# Interface mutations in a nanobody designed against a chemoreceptor zinc-binding domain-containing protein

The target was a chemoreceptor zinc-binding domain-containing protein from Burkholderiaceae.

Target sequence: MPFDNTLEEHRLTGVALRNGMLGGMHERVGLVTSAFANERCCALGRWIHEDGVRWEDAPELQQLKLAHASFHTIALVIAISITQGRLAEAAVMLEPDALFENAARMLAHAVSRFENRLITGAASHGRTH

Starting nanobody, numbered sequentially: QVQLVETGGGLVQAGGSLRLSCATSGFITEYDLPGWYRQAPGKERELVASITDRGFKAYADSVKGRFTISRDNAKNTISLEMNSLKPDDTAVYYCNIYNVDDDRDYNWGQGTQVTVSS

A model of the two together, with the target as the first chain:
């Protein structure tokens, strides 16, 4: 599946944010400019804008694009809060069932729905024998 | 589908002020991340400011201390007060409400032009 590492990538984003929140300045360097702050720099973002165009009419791709953009926007907002020293606010956004975990959950759900569409679409579009 | 309408842009001299407003057709919930974005010619759209349900505000470094985001839940509006405007603030400004817990479709509006002359 083209998205096998998406859940791990999202987990590593959370680790990076928490390390920046708990660590010193050197852990905070690059949080705002990292791949999680720019949706086009991660593997899923590159796939969406390259191979994903074949699926642009699928509602599942549109929902995946939205969930992905939301995830990166929320990660960016948390990173900005951390780099500006507002650590208590960042901690609230990183709590269980708060903005970050809900964004991650919606992204995982959108990935799962789109993977099912790819399986169904491959059966419809490209299978011959 | 949620409608977003931006107003309040215009031409202003450097050092001046503007207040932008964003009217939404839907509720702003605890799972929304309302925000203002801007896009200058030849550049990508960038986050300017956001506000959470708890009132936590985040600002891009380029506008921190000059811009203030606010929310009026009774009117379903999000506002951006822009003070000490600079020519580099010239852009089309957009609001958006990213949702993290439901499937509502948030399309970008047409935006509102802000032009800051030196």
């Amino acid at each position: 599946m083209p998205f096998d590492n998406t859940l791990e990538e999202h987990r590593l984003t959370g680790v990076a944010l928490r390390n920046g929140m708990l660590g010193g300045m050197h852990e905070r360097v690059g949080l705002v400019t990292s791949a999680f702050a720019n949706e086009r720099c991660c593997a899923l973002g590159r796939w969406i804008h390259e191979d994903g165009v074949r699926w642009e009419d699928a509602p599942e791709l549109q929902q995946l694009k939205l969930a992905h953009a939301s995830f990166h926007t929320i990660a960016l907002v948390i990173a900005i809060s951390i780099t500006q020293g507002r650590l208590a606010e960042a901690a609230v956004m990183l709590e269980p069932d708060a903005l970050f975990e809900n964004a991650a959950r919606m992204l995982a759900h959108a990935v799962s729905r789109f993977e099912n569409r790819l399986i169904t679409g491959a059966a419809s579009h490209g299978r011959t024998h | 589908q949620v409608q977003l309408v931006e107003t309040g842009g215009g031409l202003v001299q450097a050092g001046g002020s503007l207040r932008l407003s964003c009217a939404t057709s839907g509720f702003i919930t605890e799972y929304d991340l309302p925000g203002w974005y801007r896009q200058a010619p030849g550049k990508e759209r960038e986050l300017v400011a956001s506000i959470t349900d708890r009132g936590f505000k985040a600002y891009a470094d380029s506008v921190k201390g000059r811009f203030t985001i606010s929310r009026d839940n009774a009117k379903n509006t999000i506002s951006l007060e822009m003070n000490s405007l600079k020519p580099d603030d010239t852009a089309v400004y957009y609001c958006n409400i990213y949702n993290v817990d439901d499937d509502r479709d948030y399309n970008w509006g047409q935006g509102t032009q802000v032009t800051v002359s030196s």

The structures and binding effects described here, however plausible, were computed rather than measured.

## The CDR1 and CDR2 surface

Computationally, the binder carrying F to N at position 56 and D to E at position 102 bound far less favorably than the starting baseline. In CDR2, F56 had rested against target E89 and V92, while D102 in CDR3 had only grazed target M106. No reliable pose emerged, so the loss of aromatic packing was only a possible cause.

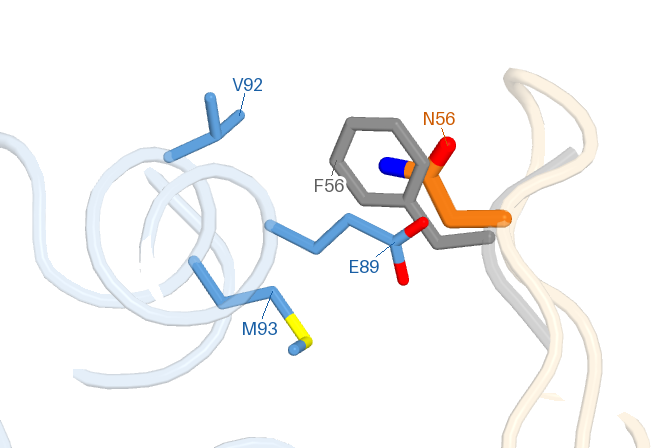
F to N at position 56, overlaid on the baseline pose, with the old side chain gray, the new one orange and target E89, V92 and M93 blue. The close-ups each come from a single predicted structure, whose polar contacts are dashed; only those that persist from model to model count as bonds in the text.

L to S at position 33 with D to G at position 103 yielded a binder predicted to grip far less firmly than the baseline. L33 in CDR1 had packed against target I74, whereas binder D103 had no stable contact. The candidate could not be placed confidently, perhaps because a small, polar serine left that hydrophobic spot uncovered.

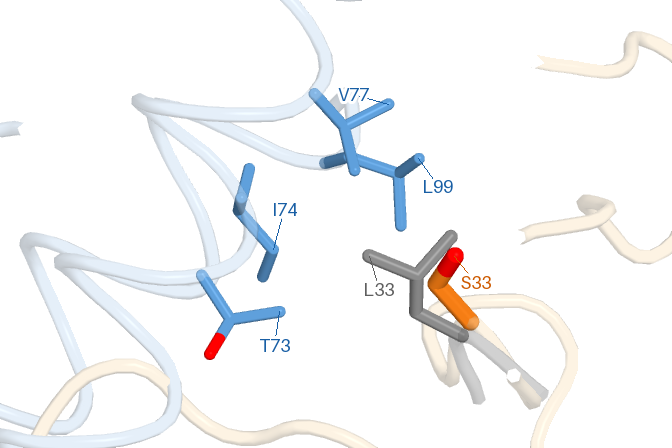
L to S at position 33, overlaid on the baseline pose, with target T73, I74, V77 and L99.

Within the binder, Y to M at position 31 and Y to I at position 59 increased predicted affinity, and both were carried forward. Y31 had brushed target N102; M31 also lightly reached D97, A98 and L99. Position 59 exchanged a backbone hydrogen bond to target Q84 for glancing contact with I80 and Q84. Elsewhere, binder E44 gained a salt bridge to target R40, and binder A58 settled against target I80. The benefit may therefore have been indirect.

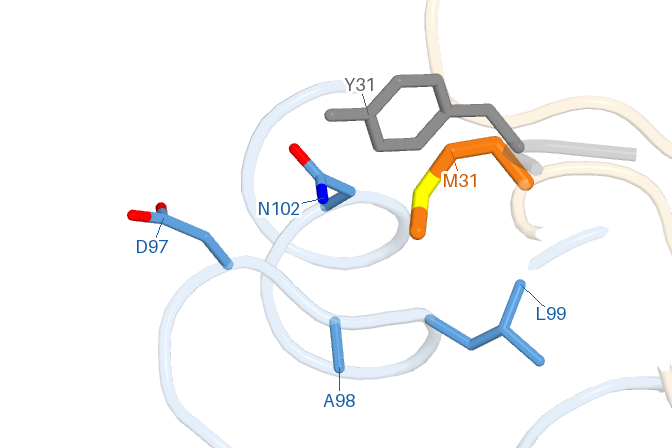
Y to M at position 31, with target D97, A98, L99 and N102.

## CDR2 and CDR3 along the target helices

Once F to Y at position 56 and V to T at position 100 were in the sequence, predicted affinity was far lower. F56 had contacted target S81, R86 and E89, while Y56 met E89 and V92. T100 kept target N102 and A103 but lost L99, and the recent binder E44 and A58 contacts disappeared. Both mutations added hydroxyl groups, which may have been costly to bury.

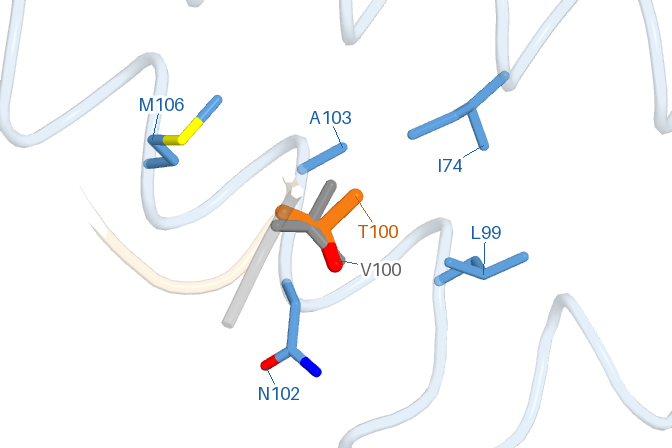
V to T at position 100, with target I74, L99, N102, A103 and M106.

S to L at position 50 with R to N at position 54 produced much looser modelled binding than the baseline. Binder S50 had skimmed target V77, and R54 had formed a salt bridge with target E89 while lying against V92. No dependable pose was found; crowding by leucine or loss of the charge pair could have contributed.

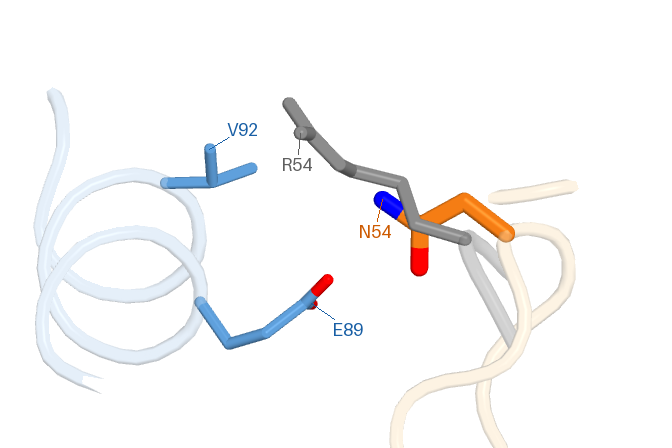
R to N at position 54, overlaid on the baseline pose, with target E89 and V92.

The candidate carrying Y to L at position 98 and N to T at position 99 was computed to bind less favorably than the baseline. Y98 had spanned target L66, A69, S70 and T73. In a different pose, L98 met target L66, A67 and M106, while position 99 added a faint contact with H109 to that with M106. The rearrangement obscured each mutation's role.

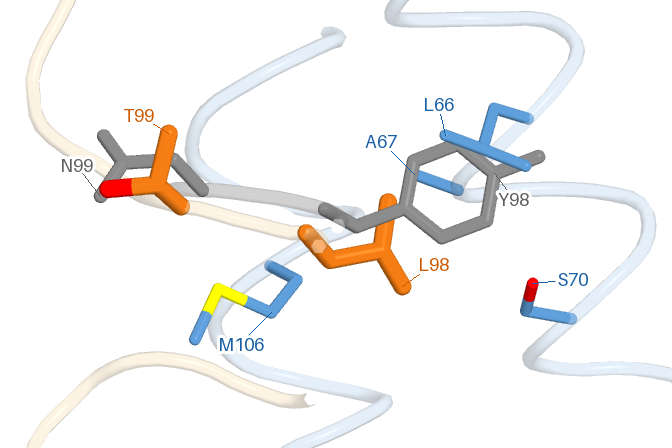
Y to L at position 98 and N to T at position 99, with the baseline overlaid on the new pose beside target L66, A67, S70 and M106.

L to H at position 33 with F to S at position 56 gave a binder expected to hold the target less firmly. The pose changed: position 33 left target I74 and V77 for N102, A103 and M106, hydrogen bonding to the N102 backbone. Position 56 moved from target S81, R86 and E89 to L99. The new bond apparently did not compensate for removing two hydrophobic side chains.

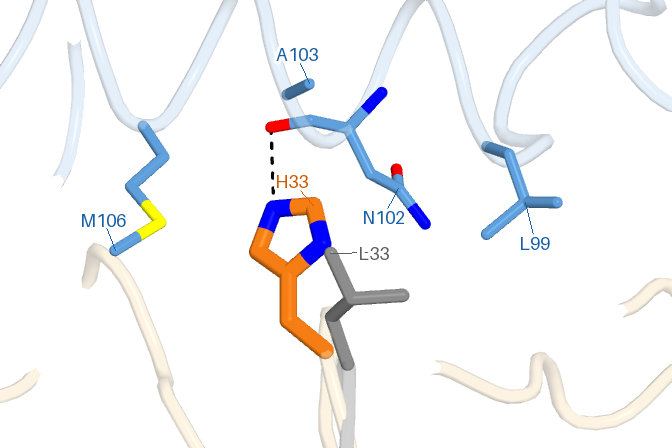
L to H at position 33, with the baseline overlaid on the new pose beside target L99, N102, A103 and M106.

Changing I to L at position 59 and N to Q at position 99 decreased the binder's predicted affinity. L59 kept the marginal contacts with target I80 and Q84, while Q99 lost the light touch on target M106. The pose shifted and binder Y98 parted from target L66, which may have mattered more than either local change.

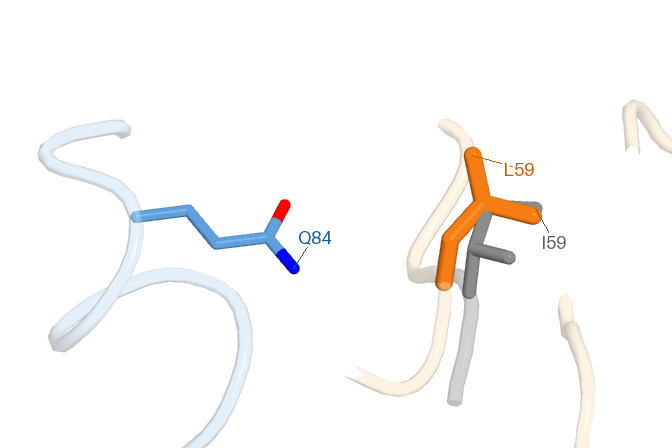
I to L at position 59, with target Q84.

With R to E at position 54 and V to I at position 100 in place, computed affinity was much lower. The first mutation put a negative charge where arginine had paired with target E89. The second enlarged a side chain already fitted against target L99, N102 and A103. Repulsion and crowding were both plausible, but no trustworthy pose was available to distinguish them.

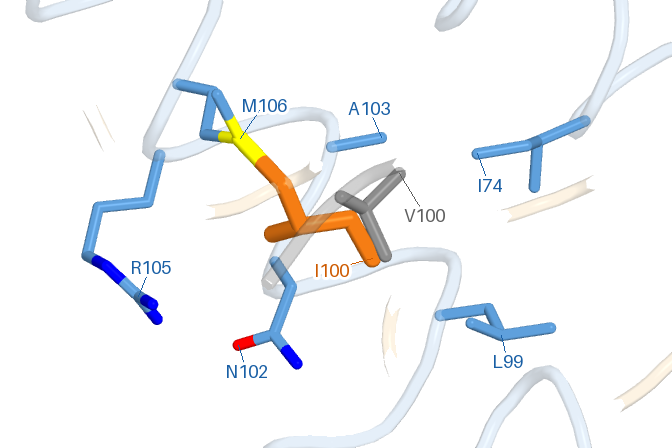
V to I at position 100, with target I74, L99, N102, A103, R105 and M106.

F to M at position 56 with Y to V at position 98 produced roughly equivalent predicted binding, and the baseline was retained. M56 kept target E89 but lost S81 and R86. V98 gave up target L66 and A69, kept S70 and T73, and gained I74. Either both mutations mattered little or their effects cancelled.

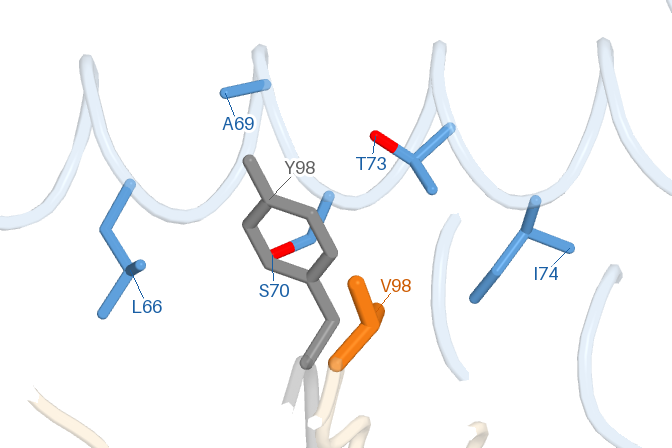
Y to V at position 98, with target L66, A69, S70, T73 and I74.

Computationally, the binder with T to S at position 52 and K to T at position 57 bound far less favorably. T52 had leaned on target M93, while K57 had no persistent partner. The candidate's placement was uncertain. Losing the threonine methyl at position 52 may have weakened packing, but the contacts did not explain so large a decline.

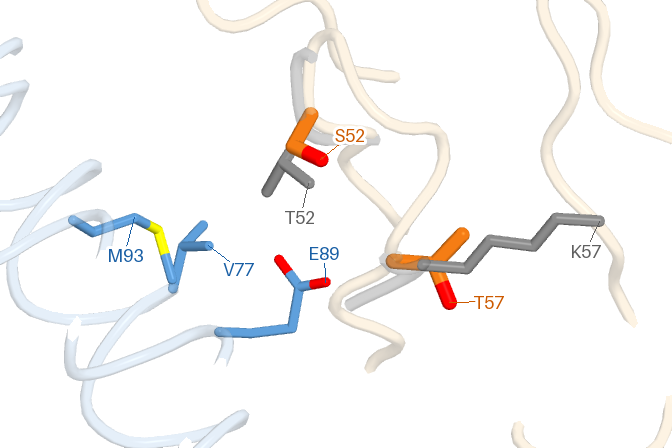
T to S at position 52 and K to T at position 57, overlaid on the baseline pose, with target V77, E89 and M93.

A to V at position 58 with Y to V at position 98 yielded a binder predicted to grip more firmly, and it became the baseline. V58 presented a larger hydrophobic group to target V77 and I80, which alanine had also contacted. V98 again traded target L66 and A69 for I74, and binder V100 reached I74 too, although binder E44 lost its salt bridge. A closer fit along this helix was a likely explanation, but neither valine was tested alone.

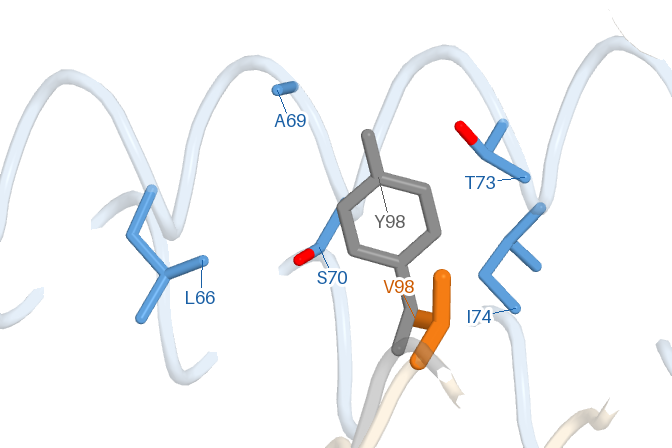
Y to V at position 98, shown with target L66, A69, S70, T73 and I74.

Within the binder, R to I at position 54 and F to P at position 56 sharply decreased predicted affinity. In this baseline, R54 had rested on target V92, and F56 on E89 and V92. No convincing pose remained. Proline removed the aromatic ring and may also have distorted CDR2 by restricting its backbone.

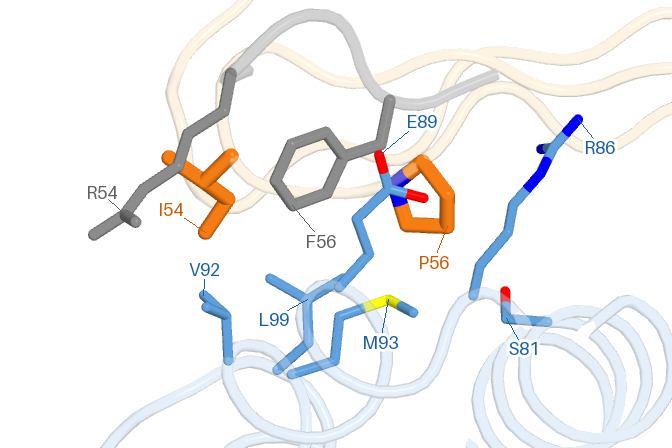
R to I at position 54 and F to P at position 56, with target S81, R86, E89, V92, M93 and L99.

## The CDR3 tip

Once I to Y at position 59 and D to Y at position 103 were introduced, predicted affinity was higher, and both entered the baseline. Y59 restored the starting residue and kept a backbone hydrogen bond to target Q84 that I59 had by then regained. Where D103 had lacked a stable partner, Y103 packed against target Q63, M106 and A110 and hydrogen bonded to the backbones of the latter two. Binder N99 also gained a backbone hydrogen bond to target S70, and binder D105 met target L66. These contacts suggested a new anchor at position 103, although its effect was not isolated.

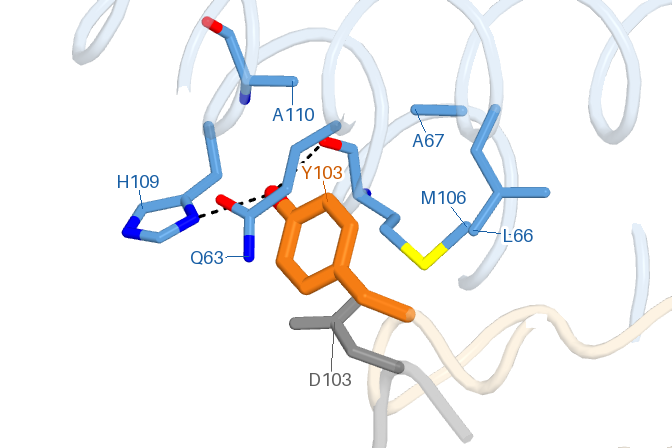
D to Y at position 103, with target Q63, L66, A67, M106, H109 and A110.

L to F at position 33 with Y to R at position 103 produced far looser modelled binding. F33 kept target I74 and V77 and added L99, but R103 held none of the tyrosine's contacts. Binder M31, N99 and V100 lost their respective interactions with target N102, S70 and I74, while binder K57 gained a backbone hydrogen bond to target R86. Extra bulk at position 33 and the missing ring at 103 may both have disturbed the fit.

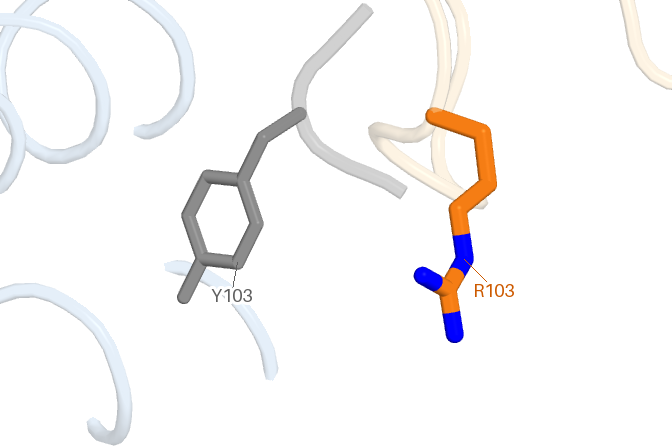
Y to R at position 103, with the baseline overlaid on the new pose and no target residue near enough to draw.

The candidate carrying D to E at position 101 and Y to D at position 103 was computed to bind less favorably than the baseline. E101 lost the aspartate's slight contacts with target N102 and M106. D103 formed a salt bridge with target R113, but the tyrosine's interactions vanished, as did the bond from binder N99 to target S70. The charge pair appeared to be an inadequate replacement.

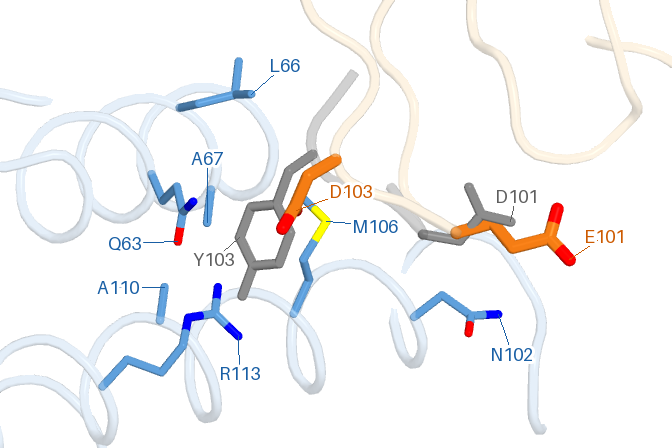
D to E at position 101 and Y to D at position 103, with target Q63, L66, A67, N102, M106, A110 and R113.

## The whole interface

The best design combined Y to M at position 31, A to V at position 58, Y to V at position 98 and D to Y at position 103. It was predicted to bind far better than the starting nanobody, through a confidently modelled interface.

Final sequence: QVQLVETGGGLVQAGGSLRLSCATSGFITEMDLPGWYRQAPGKERELVASITDRGFKVYADSVKGRFTISRDNAKNTISLEMNSLKPDDTAVYYCNIVNVDDYRDYNWGQGTQVTVSS

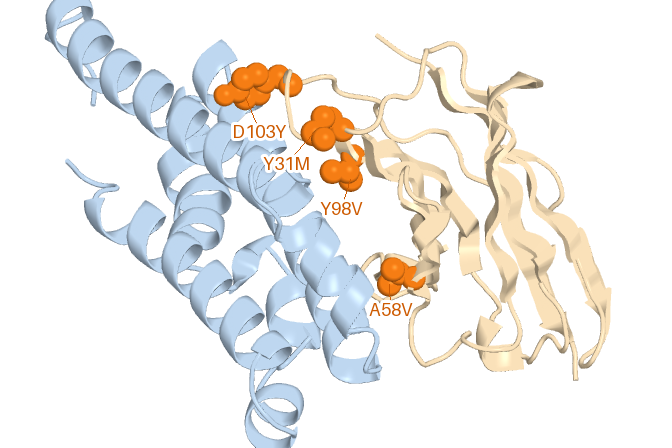
The final complex, with the target pale blue, the binder pale orange and side chains that differ from the start as orange spheres.

The predictions favored aliphatic binder residues along the target helix bearing I74, L76, V77 and I80: leucines at positions 33 and 47, and valines at 58, 98 and 100. Aromatic residues flanked this core, with binder F56 on target E89 and V92, and binder Y103 on target Q63, M106 and A110. Binder M31 met target N102, while the Y59 backbone and framework residues D61 and K64 engaged target Q84.

Because mutations came in pairs, individual preferences remained inferences. The predictions favored keeping binder S50, T52 and R54. They disfavored candidates with polar or bulkier residues at 33 or 100, polar residues or proline at 56, or a charged residue in place of Y103.